# Nanobody design against a Trifolium Rx N-terminal domain-containing protein

The target is an Rx N-terminal domain-containing protein from Trifolium (clover), and the sequence used may be just one domain of it. The site is mostly helical, with a contribution from the loop at the target's N-terminus.

Target sequence: MNSPPRSTSTISSTKGPDSLPNVETLVESMKGMLREDLDNMLKTPWLVEHFLEIVEDLQSLATQLTPLQLGFLNQVKMVGNLLISDLPFIQSLDEASHKNINDLKRAHMIEAWTNIKAFARHL

Starting binder, a 116-residue nanobody: EVQLVESGGGLVQAGGSLGLSCSASGLTSGILRMGWYRQAPGKQREFVARISFLDFTTYADTVKGRFTISRDNAKNTVYLQMNSLKPEDTAVYYCSSSDLNAEEYWGQGTLVTVSS

Here is the predicted structure of the unmutated complex.
């Protein structure tokens, strides 16, 4: 089977070396995202998508990261995984029926967000 | 090992409808994007549709208005509803996905044949 396509309209259209920002740009972009209020980010779909895109791009460049930057990537991936698994529950209008679980999921997200911000101070 | 399995392909008359599904298994990270591509005999594989984590959709111009992509994140499954099918839609349809590990996964494909 031939290799998957990598055209501009594909899932991976931003993955080529010519289309990816360098490590420094991605780290600064993520630091910029971290200045957003978490609640504002969570209720703004394009910010959530952008956060996830930066995480994916950093992972694509993982072999170019310093140990400190790799630690940063691991922290932002924790929030990324929580967004993928838990975002609907954190924002659910069905709060009354699942309140304890949703509150716990939100607390985990807040803790992970706080840990990234603390880590970022050392970059 | 991550596996994508397509189903729903078959023979259908022009003007008809067909639904494809693709289930992902063996995941080590959450799935970000899922999509569909197709390859007709003698042609390059082309993009059909893509759906993002928050259900933002993108379609090839040749299928807009006729095809609808959707996903069920709880089942790690993506669907492609194909309506108003034409003979030129005949192709092998491939499911794809990407994750936070920057890995891309592909299924083996399912054949769709649209007869006149």
């Amino acid at each position: 089977m031939n290799s998957p396509p990598r055209s501009t309209s594909t899932i991976s259209s931003t993955k080529g070396p010519d289309s990816l920002p360098n490590v420094e740009t991605l780290v600064e972009s993520m630091k910029g995202m971290l200045r957003e209020d978490l609640d504002n980010m969570l209720k703004t779909p394009w910010l959530v998508e952008h956060f996830l895109e930066i995480v994916e791009d950093l992972q694509s460049l993982a072999t170019q990261l310093t140990p400190l930057q790799l630690g940063f990537l691991n922290q932002v991936k924790m929030v990324g995984n929580l967004l993928i698994s838990d975002l609907p529950f954190i924002q659910s209008l069905d709060e009354a029926s699942h309140k304890n679980i949703n509150d716990l999921k939100r607390a985990h997200m807040i803790e992970a967000w706080t840990n990234i911000k603390a880590f970022a101070r050392h970059l | 090992e991550v596996q994508l399995v397509e189903s729903g392909g078959g023979l259908v008359q022009a003007g008809g409808s067909l639904g494809l599904s693709c289930s992902a298994s063996g995941l080590t990270s959450g799935i970000l994007r899922m999509g569909w591509y197709r390859q007709a005999p003698g042609k390059q594989r082309e993009f059909v549709a893509r759906i993002s984590f928050l259900d933002f959709t993108t379609y090839a111009d040749t299928v807009k208005g006729r095809f609808t992509i959707s996903r069920d994140n709880a089942k790690n499954t993506v669907y492609l509803q194909m309506n108003s099918l034409k003979p030129e839609d005949t192709a092998v349809y491939y499911c794809s996905s990407s994750d936070l590990n920057a890995e891309e996964y592909w299924g083996q494909g399912t054949l769709v044949t649209v007869s006149s």

All structures and binding outcomes here come from computation, not measurement. Numbering runs sequentially along each chain and follows no antibody scheme. Residues belong to the binder unless marked as the target's. Each candidate is made from, and compared with, the incumbent, meaning the best design so far.

## G to W at position 30, F to H at position 53

These replacements are predicted to weaken binding greatly. In the starting design, G30 in CDR1 grazes target I84, while F53 in CDR2 rests against target L52, L83 and I84. The candidate yields no reliable pose. Histidine may be too polar for that hydrophobic patch, or tryptophan too bulky beside it.

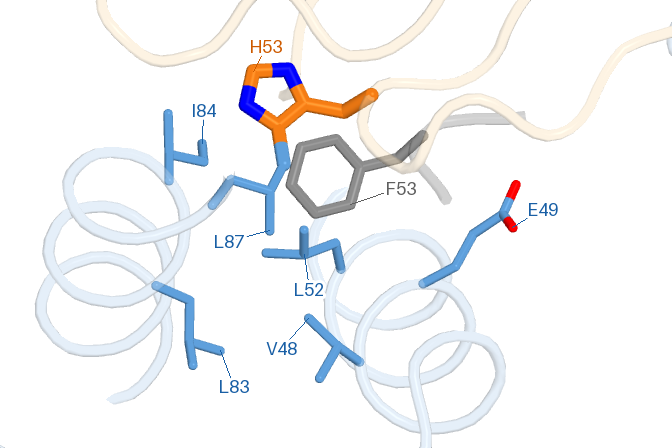
F to H at position 53 near target L52, L83 and I84, with the old side chain gray, the new one orange and target residues blue. Throughout, dashed lines are the polar contacts of just the one model drawn; the discussion ignores those that don't recur across predictions.

## R to G at position 50, F to W at position 53, S to N at position 96

The modelled interaction of this variant loses much strength against the incumbent, and its placement is uncertain. Of the original residues, only F53 steadily touches the target. Its larger replacement may crowd the patch, although changes at R50 in CDR2 and S96 in CDR3 could disturb the nanobody itself.

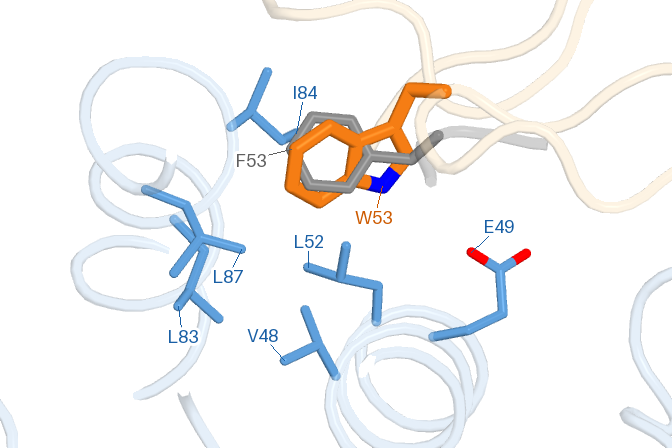
F to W at position 53, with target L52, L83 and I84.

## G to K at position 30, G to I at position 35, E to I at position 104

The expectation is that this trio weakens binding. E104 in CDR3 forms a salt bridge with target R6 and a hydrogen bond with target S12, and isoleucine can make neither. K30 now leans on target I84, while position 35 stays out of contact. The pose moves, adding a salt bridge from R33 to target D57 but parting L32 from target L52. The gains apparently fail to cover the losses.

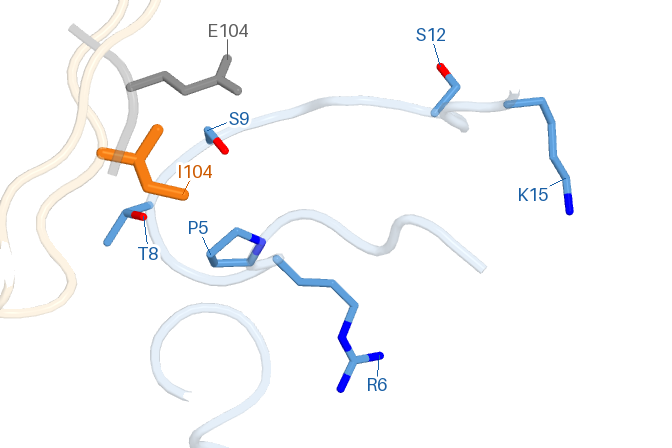
E to I at position 104, with target R6 and S12.

## G to Y at position 35, S to D at position 96

By the model's reckoning, this variant is a far weaker binder than the incumbent, with no dependable pose. Neither original residue holds the target, so contacts offer no explanation. Added bulk or charge at the bases of CDR1 and CDR3 might unsettle those loops.

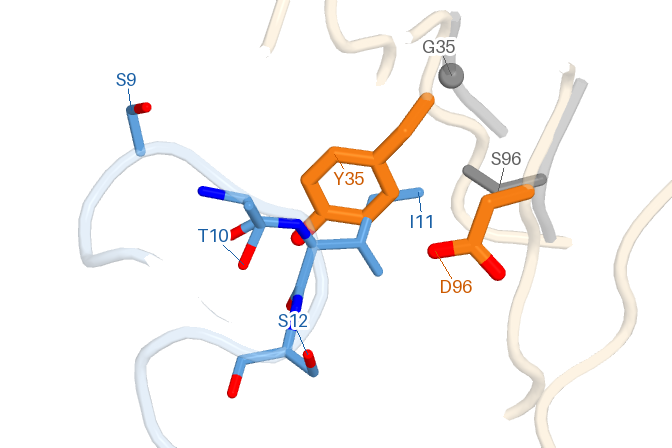
G to Y at position 35 and S to D at position 96, overlaid on the earlier pose beside target S9 to S12.

## L to I at position 32, D to T at position 99

With these replacements, predicted affinity increases, and the candidate becomes the incumbent. L32 in CDR1 lies against target L52 and E56, whereas I32 lies against target E56 and I84. Position 99 in CDR3 only brushes target E56 either way, but threonine removes a negative charge near that acid, which may ease repulsion. Either change could be responsible. The gain comes even though L54 loses its backbone hydrogen bond to target E49 and its contact with target L87.

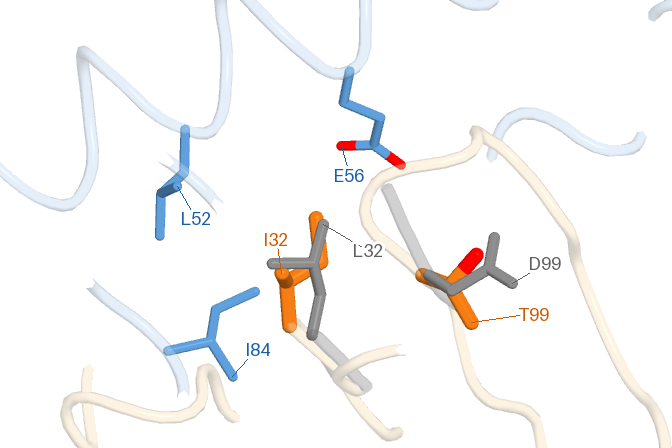
L to I at position 32 and D to T at position 99, with target L52, E56 and I84.

## N to R at position 101, E to H at position 104

This pair is evaluated for its effect on binding, and the computed call is strongly unfavorable. In the incumbent, N101 hydrogen-bonds to target K77, and E104 meets target S13 and the backbone of target T14. No trustworthy pose emerges, but placing arginine beside a lysine plausibly turns attraction into repulsion.

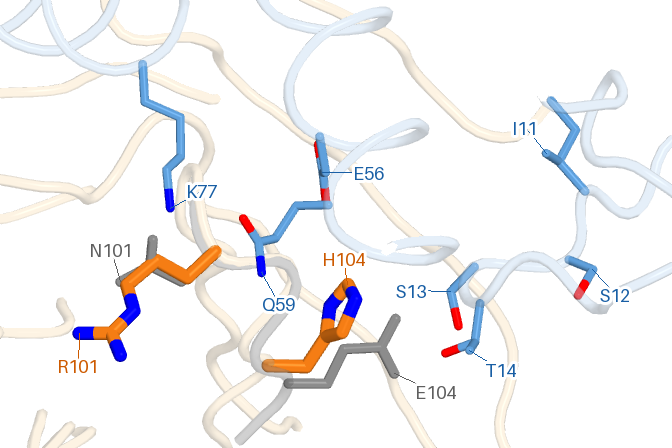
N to R at position 101 and E to H at position 104, with target S13, T14 and K77.

## S to K at position 52, L to S at position 100

These replacements sharply weaken predicted binding and leave the pose unresolved. S52 hydrogen-bonds to target E49, and L100 nestles among target L52, V55, G80, N81 and I84. Serine would probably leave that largely nonpolar hollow underfilled. Lysine complements the acid's charge but may be too long for the space.

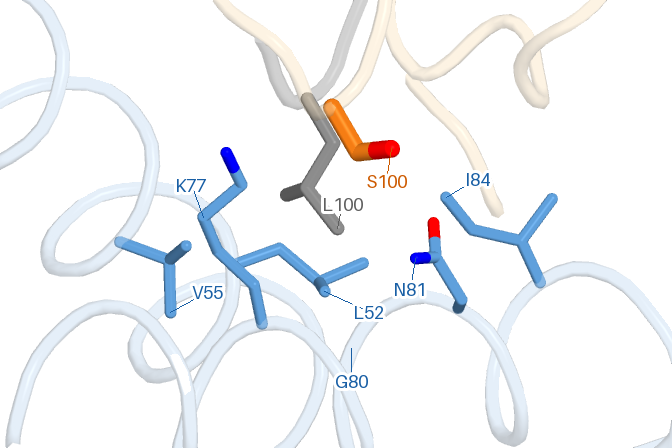
L to S at position 100, overlaid on the earlier pose among target L52, V55, G80, N81 and I84.

## R to Y at position 33, F to R at position 53, F to T at position 56

The predicted interaction of this variant falls far below the incumbent's, and no convincing complex forms. Tyrosine cannot keep the salt bridge from R33 to target E56. Arginine brings charge to where F53 meets target L52 and I84, and threonine offers less surface than F56 to target P45, W46 and E49. Any of these could contribute.

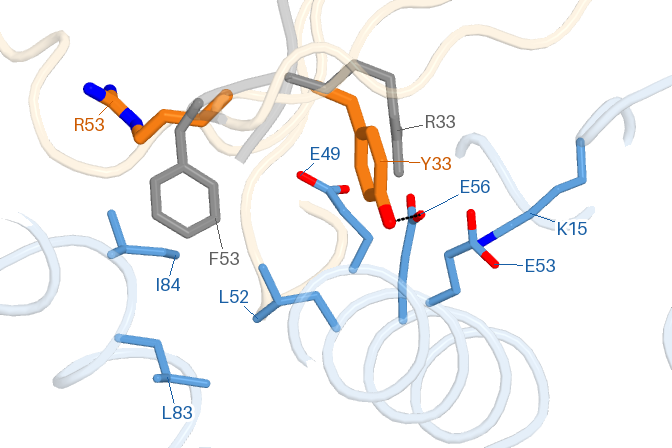
R to Y at position 33 and F to R at position 53, with target L52, E56 and I84.

## R to K at position 50, F to Y at position 53

The forecast is that this pair weakens binding. K50 gives up a marginal contact with target T14. Y53 hydrogen-bonds to the backbone of target L83 and I84 but leaves target L52, and in the altered pose E104 lets go of target S13 and T14. The new hydrogen bonds may come at the cost of fit elsewhere.

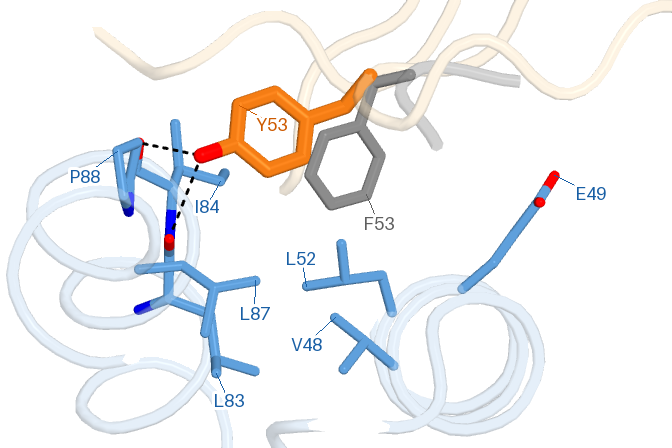
F to Y at position 53, with target L52, L83 and I84.

## S to I at position 98, T to I at position 99

The model rates this variant a much weaker binder than the incumbent and cannot place it reliably. Both original CDR3 residues skim target E56, and S98 also skims target T14. Two bulkier, nonpolar side chains may suit these polar surroundings poorly or reshape the loop carrying L100.

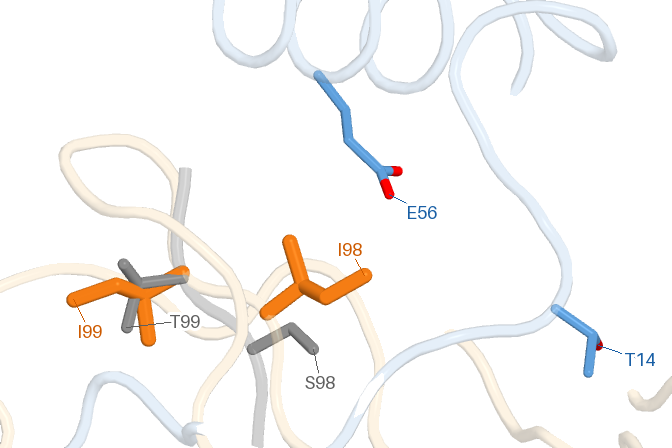
S to I at position 98 and T to I at position 99, with target T14 and E56.

## F to M at position 53, L to Y at position 100

After these replacements, affinity is expected to drop steeply, and no firm pose is found. Both original residues contact target L52 and I84. Methionine is still hydrophobic, which casts more suspicion on tyrosine: its ring may overfill the space beside target G80.

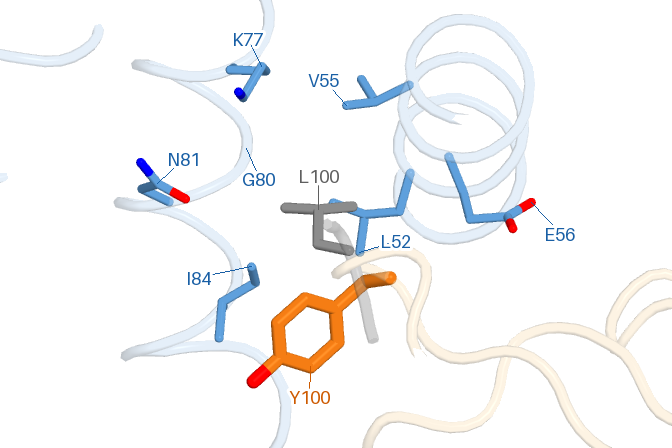
L to Y at position 100, with target L52, V55, G80, N81 and I84.

## I to L at position 32, R to N at position 33

The computed verdict on this pair is neutral, so the incumbent stays. L32 adds target L52 to its neighbors, while N33 trades the salt bridge with target E56 for a hydrogen bond and removes a positive charge near target K15. The pose moves, drawing A102 off target Q59 and S60. The salt bridge appears replaceable, at least in this combination.

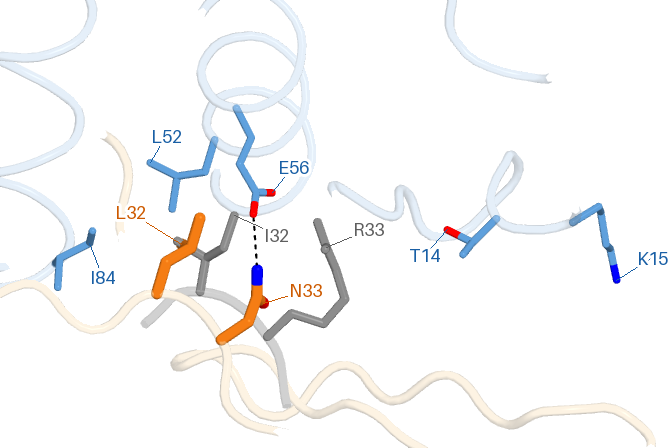
I to L at position 32 and R to N at position 33, with target K15, L52 and E56.

## R to K at position 50, E to D at position 104

These replacements have essentially no effect on predicted binding and are not kept. K50 just reaches target K15. The shorter D104 loses target S13 and T14 and sits near the like charge of target E56, which suggests that those loop contacts contribute little. Since K50 is tolerated here, Y53 looks the likelier cause of their earlier joint setback.

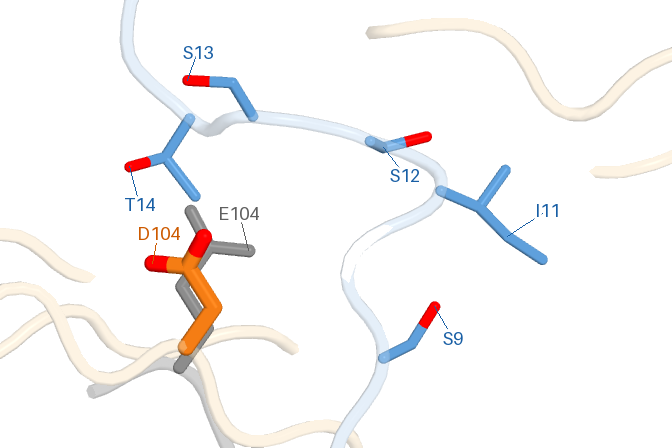
E to D at position 104, with target S13 and T14.

## F to L at position 56, A to R at position 102

In the model, this variant's interaction loses strength against the incumbent. L56 keeps target P45 and E49 but loses target W46. Where A102 fits against target Q59 and S60, R102 forms salt bridges with target E56 and D57 and a hydrogen bond with target S60, and the binder repositions. Exposed salt bridges compete with water, so they may not repay the lost packing.

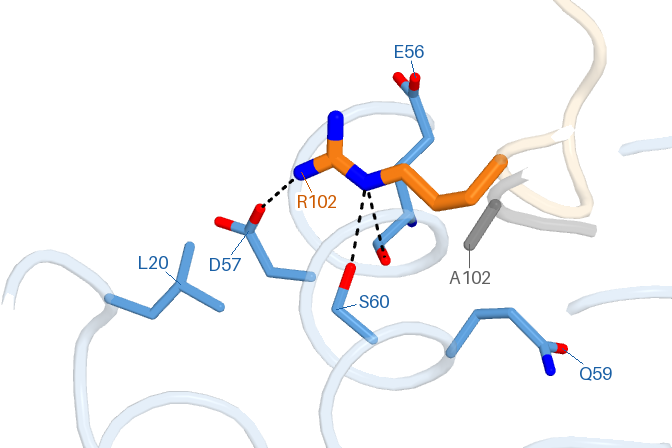
A to R at position 102, with target E56, D57, Q59 and S60.

## F to Y at position 53, L to I at position 54, A to V at position 102

The prediction is that this trio weakens binding severely. Y53 again hydrogen-bonds to the backbone of target L83. I54 retains target P45 and V48 but drops target E49, and V102 swaps target S60 for target E56. As the pose changes, F56 leaves target P45 and L100 leaves target N81, suggesting a poorer fit across both loops.

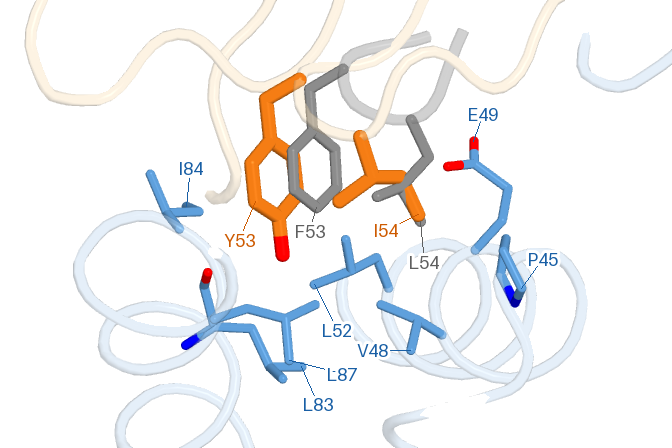
F to Y at position 53 and L to I at position 54, with target P45, V48, E49 and L83.

## F to V at position 53, N to D at position 101

By the model's estimate, this variant binds more strongly than the incumbent, and it takes over. D101 turns the hydrogen bond with target K77 into a salt bridge. V53 only grazes target L52 and no longer packs against target I84, so the aromatic ring is evidently dispensable here. The charge pair is an appealing explanation, but neither replacement is tested alone.

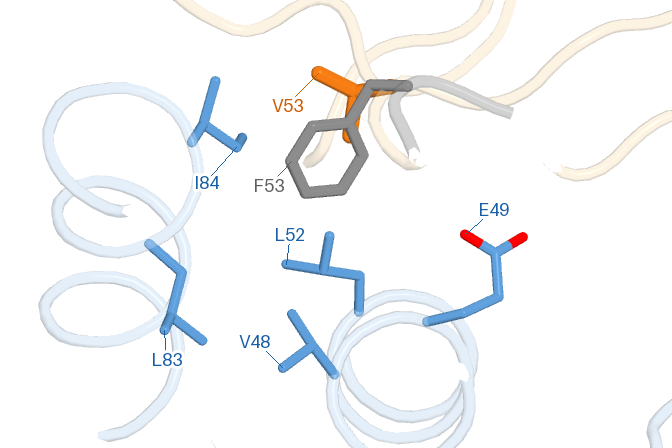
F to V at position 53, with target L52 and I84.

## T to I at position 28, L to V at position 54, F to I at position 56

With this trio, affinity is predicted to rise, and all three replacements are carried forward. Position 28 in CDR1 has no lasting target contact before or after. V54 keeps target P45, V48 and E49, and I56 keeps target P45, W46 and E49. Unchanged partners do not explain the gain, although the pose adjusts and the smaller branched side chains may seat CDR2 more snugly.

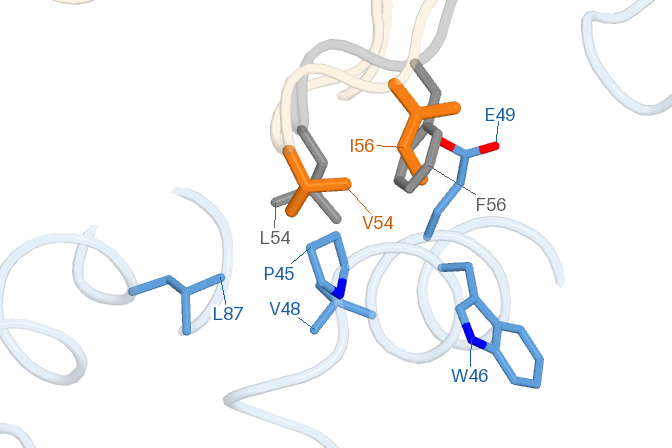
L to V at position 54 and F to I at position 56, with target P45, W46, V48 and E49.

## R to Q at position 50, A to T at position 102

The modelled effect of this pair on binding is unfavorable. Q50 gains a hydrogen bond to the backbone of target P5, and T102 keeps alanine's neighbors, target Q59 and S60. However, the binder moves, separating L100 from target N81 and framework W106 from target P4. Those losses may outweigh the new bond.

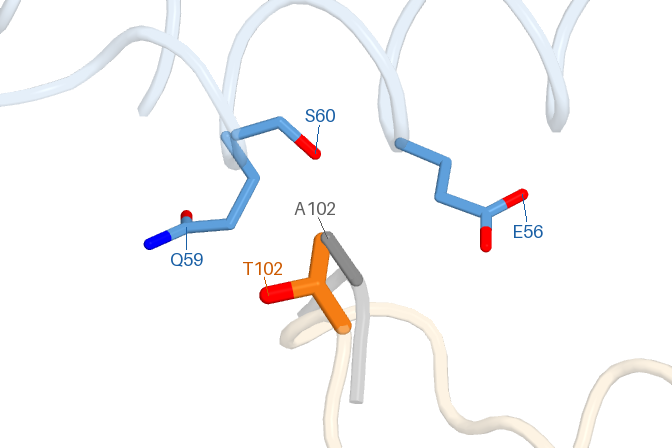
A to T at position 102, with target Q59 and S60.

## R to L at position 50, L to H at position 100

These replacements are expected to weaken binding drastically, and the candidate has no credible pose. R50 makes no consistent contact, whereas L100 fits among target V55, G80, N81 and I84. A polar ring probably suits that hollow poorly, though an indirect effect of L50 remains possible.

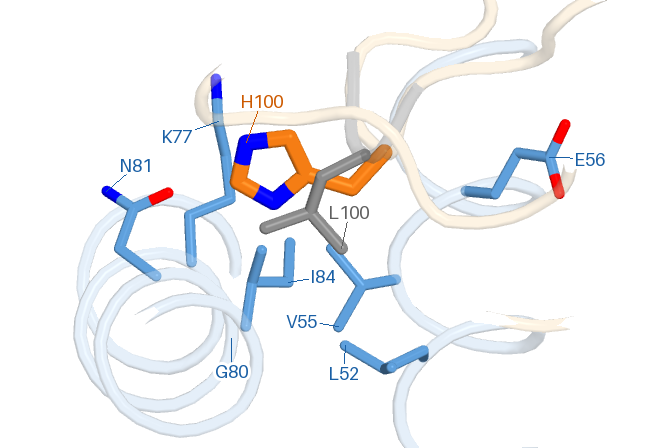
L to H at position 100, with target V55, G80, N81 and I84.

## What the target wants from a binder

The best design carries I28, I32, V53, V54, I56, T99 and D101. It is predicted to bind far better than the start, with a confidently modelled interface.

Final sequence: EVQLVESGGGLVQAGGSLGLSCSASGLISGIIRMGWYRQAPGKQREFVARISVVDITTYADTVKGRFTISRDNAKNTVYLQMNSLKPEDTAVYYCSSSTLDAEEYWGQGTLVTVSS

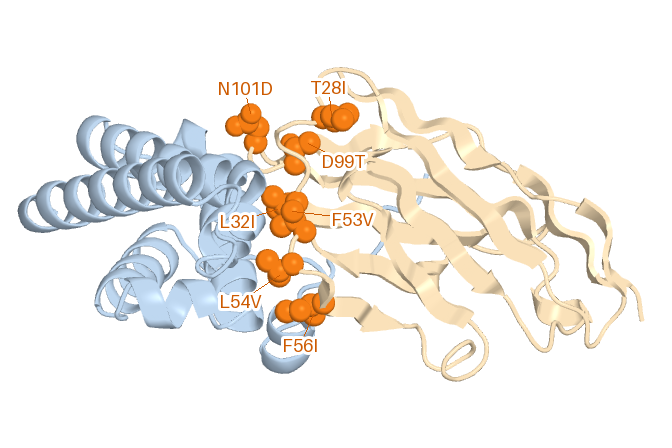
The final complex, with the target pale blue, the binder pale orange and side chains that differ from the start as orange spheres.

The predictions favor compact aliphatic side chains against the target's helices. L100 occupies the hollow at target V55, G80, N81 and I84, and I32 meets target L52, E56 and I84. V54 and I56 cover the surface around target P45 and E49. A102 rests on target Q59 and S60, and framework W106 touches target P4.

Around this packing, the favored design pairs D101 with target K77, R33 with target E56 and S52 with target E49. It also has a neutral residue at position 99 and a small hydrophobic one at position 53.

The predictions argue against polar or aromatic replacements at position 100, larger residues at position 102, positive charge at position 101, and bulkier or more polar residues at position 53. Changes at positions 35 and 96 also appear only in weaker candidates. Because every candidate combines replacements, these preferences are inferences. Extra hydrogen bonds and salt bridges repeatedly fail to improve predicted binding when existing packing is lost with them.